User: The target is a transcriptional regulator of the Spx/MgsR family from Thiotrichaceae.

Target sequence: MIILYGISQCDTVRQARQWLDERAIAYTFHDWRQQGLNPVQLRAWVDEWGWENLVNRRSATWRNLPAITREKMDESLALAVMEDQPTLIKRPLLELGSRRLLGFDAAQWTRLFQN

Starting minibinder: QPEYSDEELKKLIEEARKRAEEVAKSGDSEESIKTLKELRKLLARLIVYMQRRFAEAKKKNKKEKLREDDDLLERFVDLYMLINELERRLERRQ

Predicted structure:
Amino acid sequence: MIILYGISQCDTVRQARQWLDERAIAYTFHDWRQQGLNPVQLRAWVDEWGWENLVNRRSATWRNLPAITREKMDESLALAVMEDQPTLIKRPLLELGSRRLLGFDAAQWTRLFQN
Amino acid sequence: QPEYSDEELKKLIEEARKRAEEVAKSGDSEESIKTLKELRKLLARLIVYMQRRFAEAKKKNKKEKLREDDDLLERFVDLYMLINELERRLERRQ
Repeated sequence: MIILYGISQCDTVRQARQWLDERAIAYTFHDWRQQGLNPVQLRAWVDEWGWENLVNRRSATWRNLPAITREKMDESLALAVMEDQPTLIKRPLLELGSRRLLGFDAAQWTRLFQN
Repeated sequence: QPEYSDEELKKLIEEARKRAEEVAKSGDSEESIKTLKELRKLLARLIVYMQRRFAEAKKKNKKEKLREDDDLLERFVDLYMLINELERRLERRQ
């Protein structure tokens, strides 16, 4: 079972969906903004990668946070902010059975799906 | 989503600080650590609320309100960090 998470309007998410569609790979897309973010899932992702790796510091969401929030961010605060503003999370996120990939990289995905 | 007045937010900060200090004094029990974790989660949600309020004031270019909201947000974040430190100290003694 393949699930792609993200926000449909994001360029990297569009690229990932196009990559999957072009290869006729069946997947479910979950849009965090339209369908919501599951806090239990988010906790699992934080446990796997760490909040620092999940937070997209290049996002407008990060830049628009008050300076004190950015300076003092820790795991608990990051979880609260990501739940409120999913655009803070690096995307897309691909779940492939028990494996998870953060971000879209065509070369990486080509290698993964060949095996 | 409830709206909070500045006076309500200041009262919440004072109440949370007093509760955290009481719990930290009462000692090294699992109940004290659990209470501090619950307070920290509450404060995280209030920080997110304040961030949205700050963003709205910024959008409306209300300079005095921005300064007031920034000051208040800093107080919430400082208390959040204090509670986090108290929690860690109690966990080390457990």

All structures and binding effects discussed here are computed predictions, not measurements.

What happens with Y to F at position 80 and M to F at position 81 of the binder?

Model: This variant comes out far behind the start in the prediction. On binder helix 3, Y80 hydrogen-bonds to target D74 and the L77 backbone and rests against both residues, while M81 contacts target K72. The variant has no reliable placement. Phenylalanine lacks tyrosine's hydroxyl, a plausible cause, though the ring at 81 could also contribute.

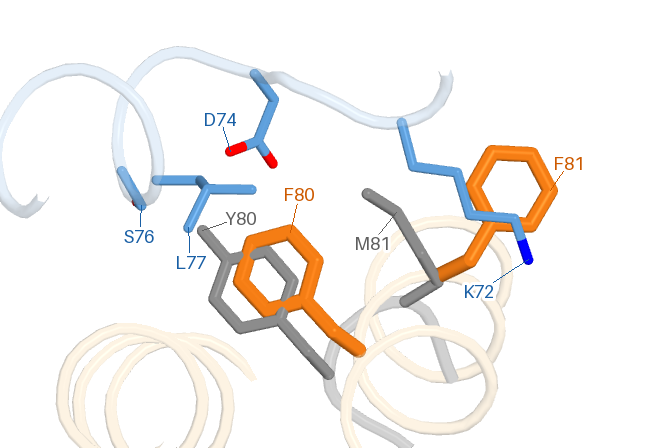
Y to F at position 80 and M to F at position 81, old side chains gray and new orange, with target K72, D74 and L77 in blue. Each close-up shows one of several predicted models, with close polar atoms joined by dashes; a bond that most other predictions lack is treated as absent in the text.

User: What about I to N at position 47 and N to E at position 84?

Model: The pair is predicted to impair binding severely. Binder I47, on helix 2, lies against target L77, and binder N84 grazes target D74. No dependable complex emerges, perhaps because asparagine suits a leucine neighbor poorly, or because glutamate repels the aspartate.

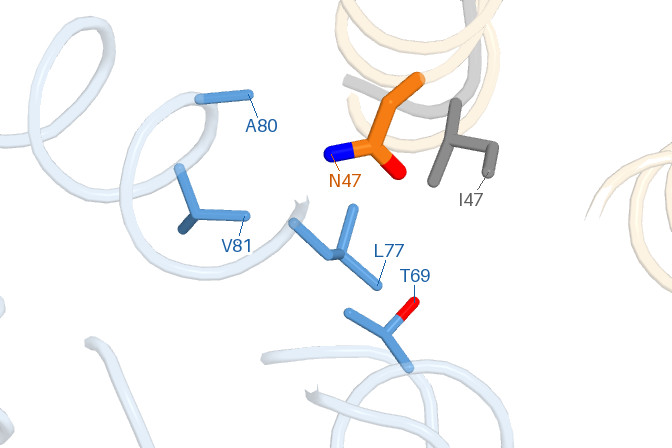
I to N at position 47, overlaid on the earlier pose, with target L77, A80 and V81.

User: And E to W at position 74 with Y to N at position 80?

Model: It falls far behind in the prediction. Binder E74 originally touches target I68, but the variant's contacts are uncertain. Asparagine may be too short to replace tyrosine against target D74 and L77, and the bulky tryptophan could add trouble of its own.

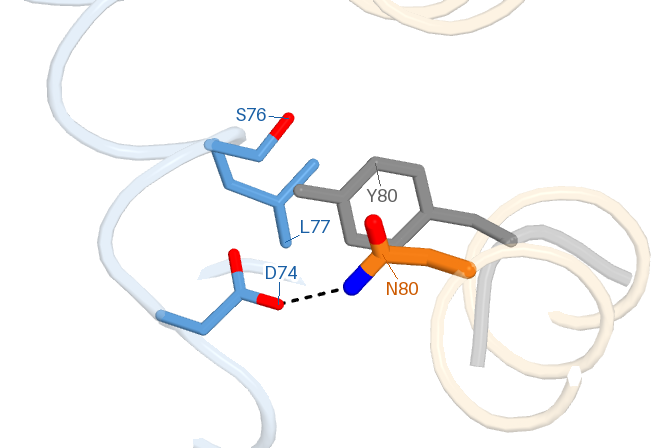
Y to N at position 80, with target D74, S76 and L77.

User: How does V to D at position 48 fare alongside Y to N at position 80?

Model: Predicted binding is greatly impaired, with no convincing docking. Binder V48 sits against target A80, V81 and D84, so aspartate would bring negative charge to a partly hydrophobic, partly acidic patch. Binder Y80 is also lost again, so the causes cannot be separated.

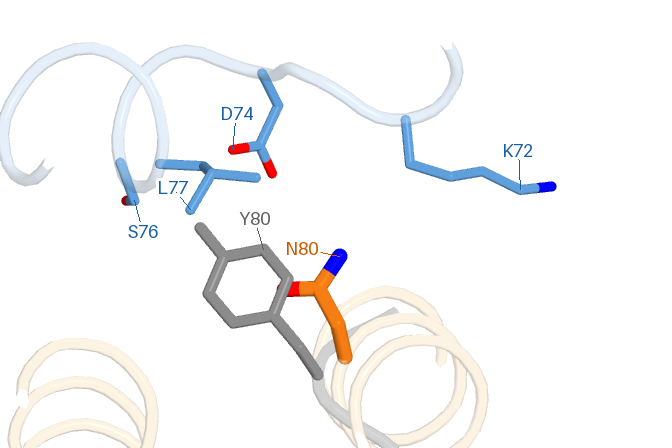
Y to N at position 80, overlaid on the earlier pose, with target K72, D74 and L77.

User: What about E to L at position 74 and V to E at position 77?

Model: This comes out far behind in the prediction, leaving the start as the running best. Binder E74 and V77 both meet target I68, and V77 also touches target K72. The new arrangement is unresolved, but burying a glutamate beside that isoleucine is probably costly.

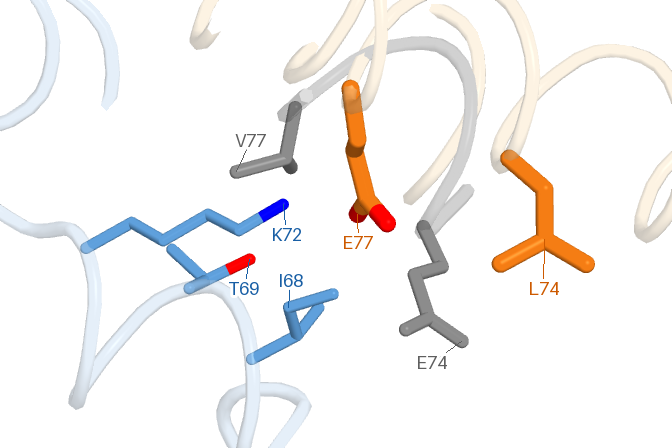
E to L at position 74 and V to E at position 77, with target I68, T69 and K72.

User: And Q to S at position 51 with V to F at position 77?

Model: The variant comes out far ahead in the prediction and becomes the running best. Binder F77 keeps valine's contacts with target I68 and K72 and extends to T69 and L77. Binder S51 packs less than glutamine but retains the contact with target P66 and the hydrogen bond to T69. The ring may fill hydrophobic space while the small serine leaves it room, though neither change is tested alone.

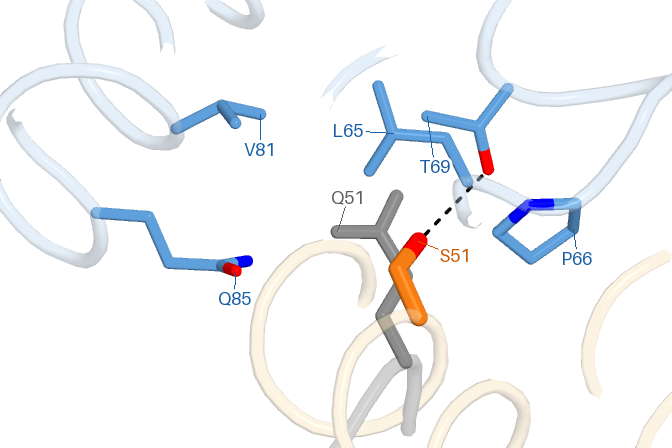
Q to S at position 51, with target P66 and T69.

User: What follows from S to F at position 51 and F to Q at position 77?

Model: They are predicted to impair binding sharply, and no trustworthy pose remains. A ring at 51 cannot make serine's hydrogen bond to target T69 and may crowd P66. Polar glutamine probably also replaces phenylalanine poorly against target I68 and L77.

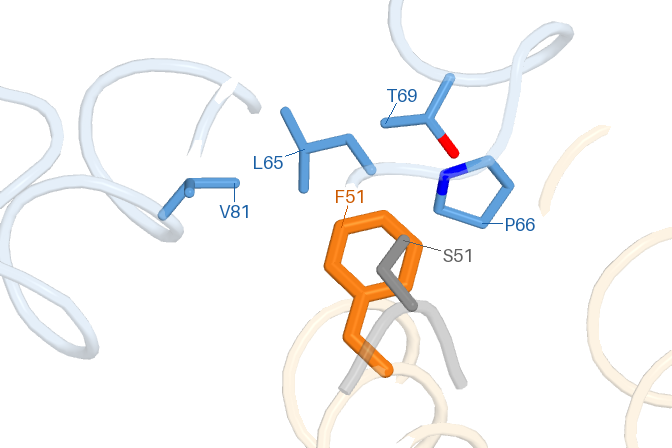
S to F at position 51, with target L65, P66 and T69.

User: How about R to L at position 40 and L to I at position 73?

Model: The prediction is about level, so neither is kept. Binder position 40 loses its hydrogen bond to target S76, and 73 keeps target P66 but loses I68. Meanwhile, binder F54 gains contact with target L65, and binder K58 hydrogen-bonds to the target R63 backbone, possibly compensating.

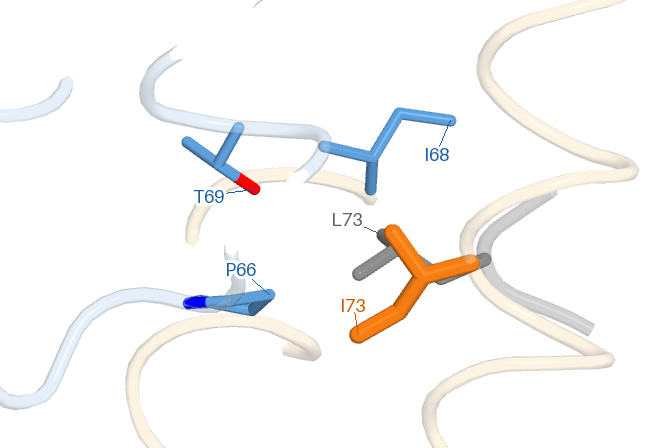
L to I at position 73, with target P66, I68 and T69.

User: What if L to I at position 73 comes with R to G at position 52?

Model: That comes out behind in the prediction. Binder I73 again touches only target P66, while glycine removes binder R52's salt bridge to target D84. Since the previous variant tolerates I73, the likelier cause is the missing bridge or glycine's tendency to loosen a helix.

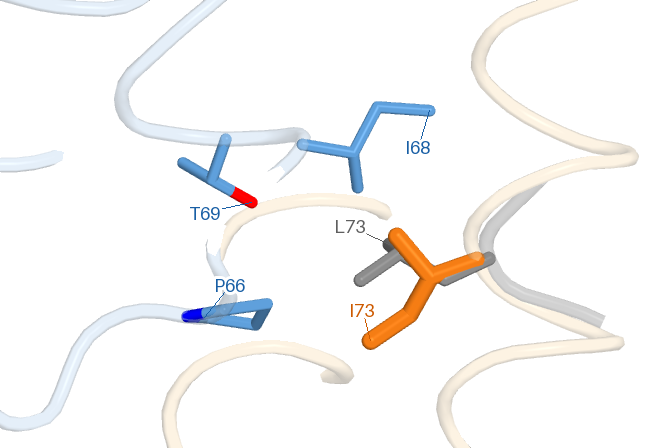
L to I at position 73, with target P66 and I68.

User: And S to E at position 51 with R to L at position 52?

Model: This is predicted to impair binding greatly. Binder E51 touches target P66 and T69 and preserves the hydrogen bond, but binder L52 only brushes target D84 and Q85, with no salt bridge. Binder F54 and L73 also lose target P66, and L73 loses I68, suggesting a wider disturbance.

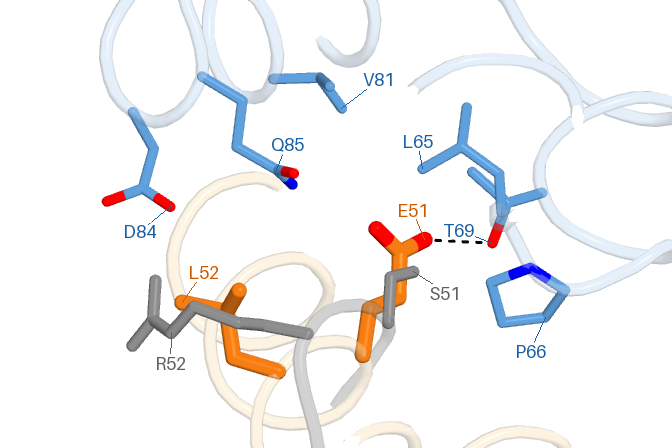
S to E at position 51 and R to L at position 52, with target P66, T69, D84 and Q85.

User: What about F to L at position 54 and A to M at position 55?

Model: The pair is predicted to improve binding, and both changes join the running best. Binder L54 maintains the contact with target P66. Where binder A55 hardly reaches target N64, methionine settles against N64 and P66, so its long, flexible chain may cover this loop better.

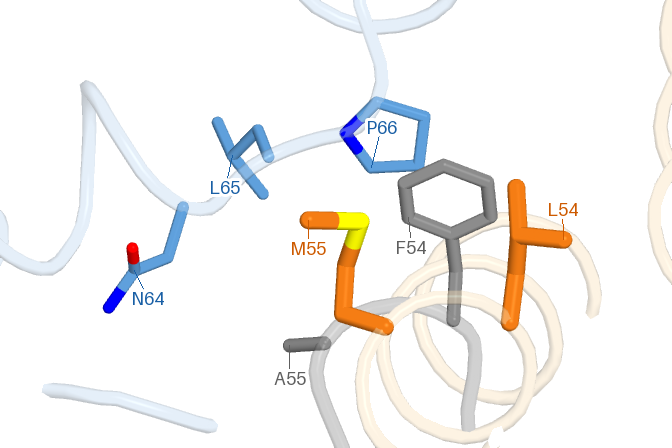
F to L at position 54 and A to M at position 55, with target N64, L65 and P66.

User: How do R to K at position 40 and V to A at position 48 fare?

Model: They come out ahead in the prediction and are carried forward. Binder K40 rests against target S76 without arginine's hydrogen bond, and binder A48 keeps target A80 and V81 while releasing D84. Binder Q1 gains a hydrogen bond to the D84 backbone, and binder M55 trades target P66 for L65 and Q85. The smaller alanine may let helix 2 seat differently, although its effect is not isolated.

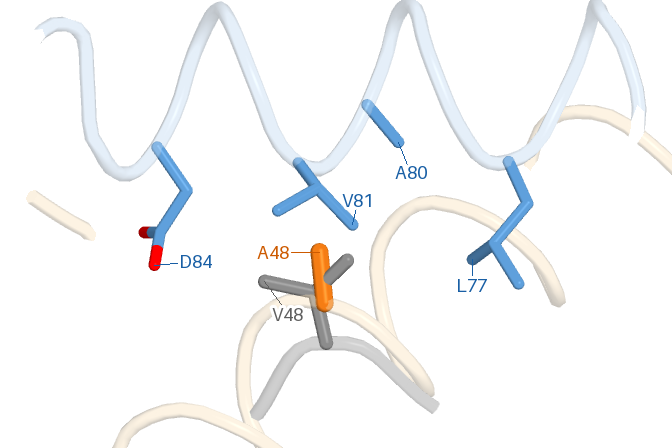
V to A at position 48, with target A80, V81 and D84.

User: And L to F at position 54 with M to S at position 55?

Model: Predicted binding is essentially unchanged, so the running best stands. Either residue at 54 touches target P66. Binder M55 spans target T61, N64, L65 and Q85, whereas serine meets only N64 and hydrogen-bonds to its backbone. Binder K58 bonds to the target R63 backbone but approaches the target's similarly charged R70. These gains and losses may cancel.

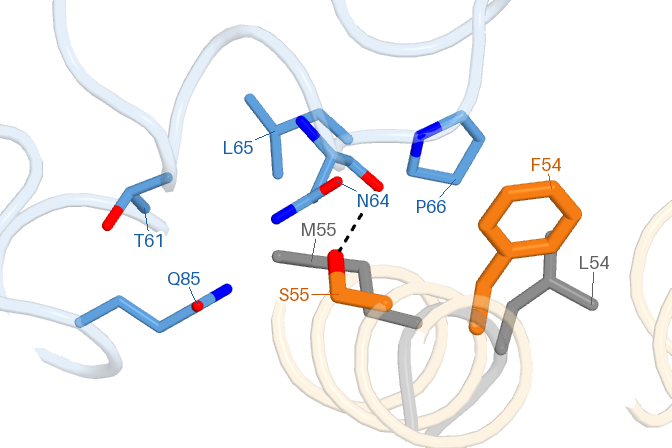
L to F at position 54 and M to S at position 55, with target N64, L65 and P66.

User: What about Q to S at position 1 and R to K at position 45?

Model: The variant is about even in the prediction and is not adopted. In the binder's opening loop, S1 hydrogen-bonds to target D84, replacing glutamine's bond to that residue's backbone. Both side chains at 45 merely skim target A80, so little changes chemically.

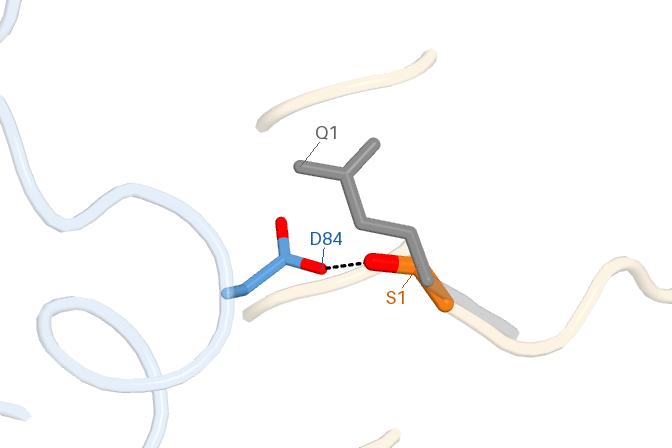
Q to S at position 1, with target D84.

User: How about S to T at position 5 and M to D at position 81?

Model: Predicted binding stays about the same, and neither is retained. Binder position 5 has no lasting target contact either way. Binder D81 replaces methionine's packing against target K72 with a salt bridge, whose benefit may be offset by the cost of shedding water.

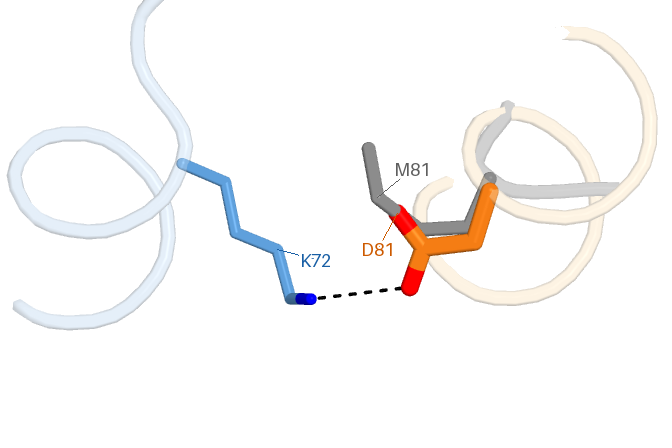
M to D at position 81, with target K72.

User: And M to H at position 55 with F to K at position 77?

Model: This lands far behind in the prediction, without a credible bound arrangement. Lysine would put positive charge where the ring meets target I68, T69 and L77, close to the positive K72. That seems unfavorable, though histidine may also fit the target's N64 loop less well than methionine.

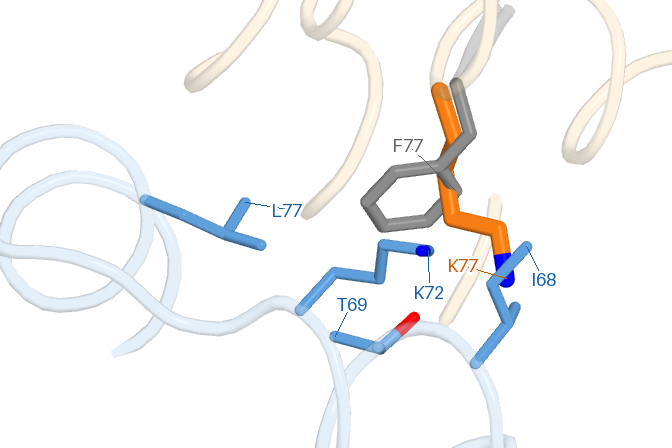
F to K at position 77, overlaid on the earlier pose, with target I68, K72 and L77.

User: What about P to E at position 2 and M to I at position 55?

Model: The prediction shows no clear difference, so the running best stays. Binder position 2 loses a faint touch on target D84. Binder I55 holds target N64 and L65 but not T61 or Q85, suggesting that methionine's full reach is dispensable.

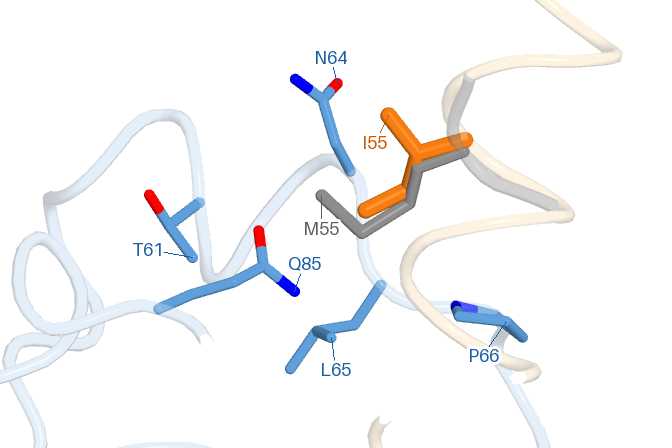
M to I at position 55, with target T61, N64, L65 and Q85.

User: Which design is best overall?

Model: The best in the predictions is: QPEYSDEELKKLIEEARKRAEEVAKSGDSEESIKTLKELKKLLARLIAYMSRRLMEAKKKNKKEKLREDDDLLERFFDLYMLINELERRLERRQ

It comes out far ahead of the start, with a confidently modelled interface, and carries the new residues K40, A48, S51, L54, M55 and F77.

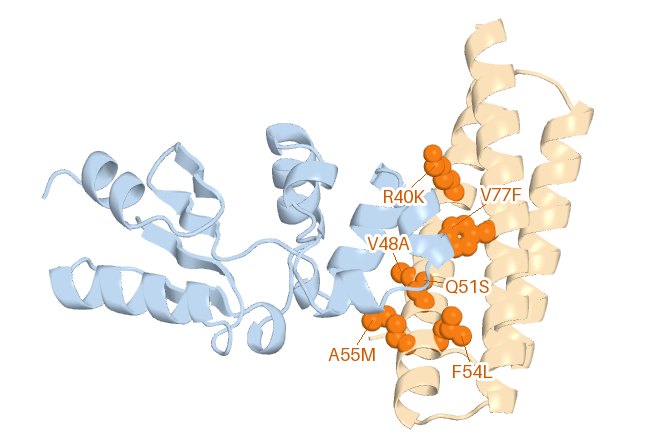
The whole final complex, target pale blue and binder pale orange, with side chains that differ from the start as orange spheres.

User: What does this target want from a binder?

Model: The predictions favor a hydrophobic face across two helices, supported by specific polar contacts, although paired changes leave individual roles inferred. On binder helix 3, they favor phenylalanine at 77 against target I68, T69, K72 and L77, and tyrosine at 80 bonding to target D74.

On binder helix 2, they favor a hydrophobic residue at 47 against target L77, a small nonpolar one at 48 against target A80 and V81, a small hydrogen-bonding one at 51 for target T69, and arginine at 52 for target D84. Binder L54 and M55 cover the target's N64 to P66 loop, with some latitude, and binder positions 1, 40 and 81 also accept alternatives.

The predictions disfavor variants that put polar or charged residues at binder positions 47, 48 or 77, place phenylalanine or glutamate at 51, or give up binder R52 or Y80.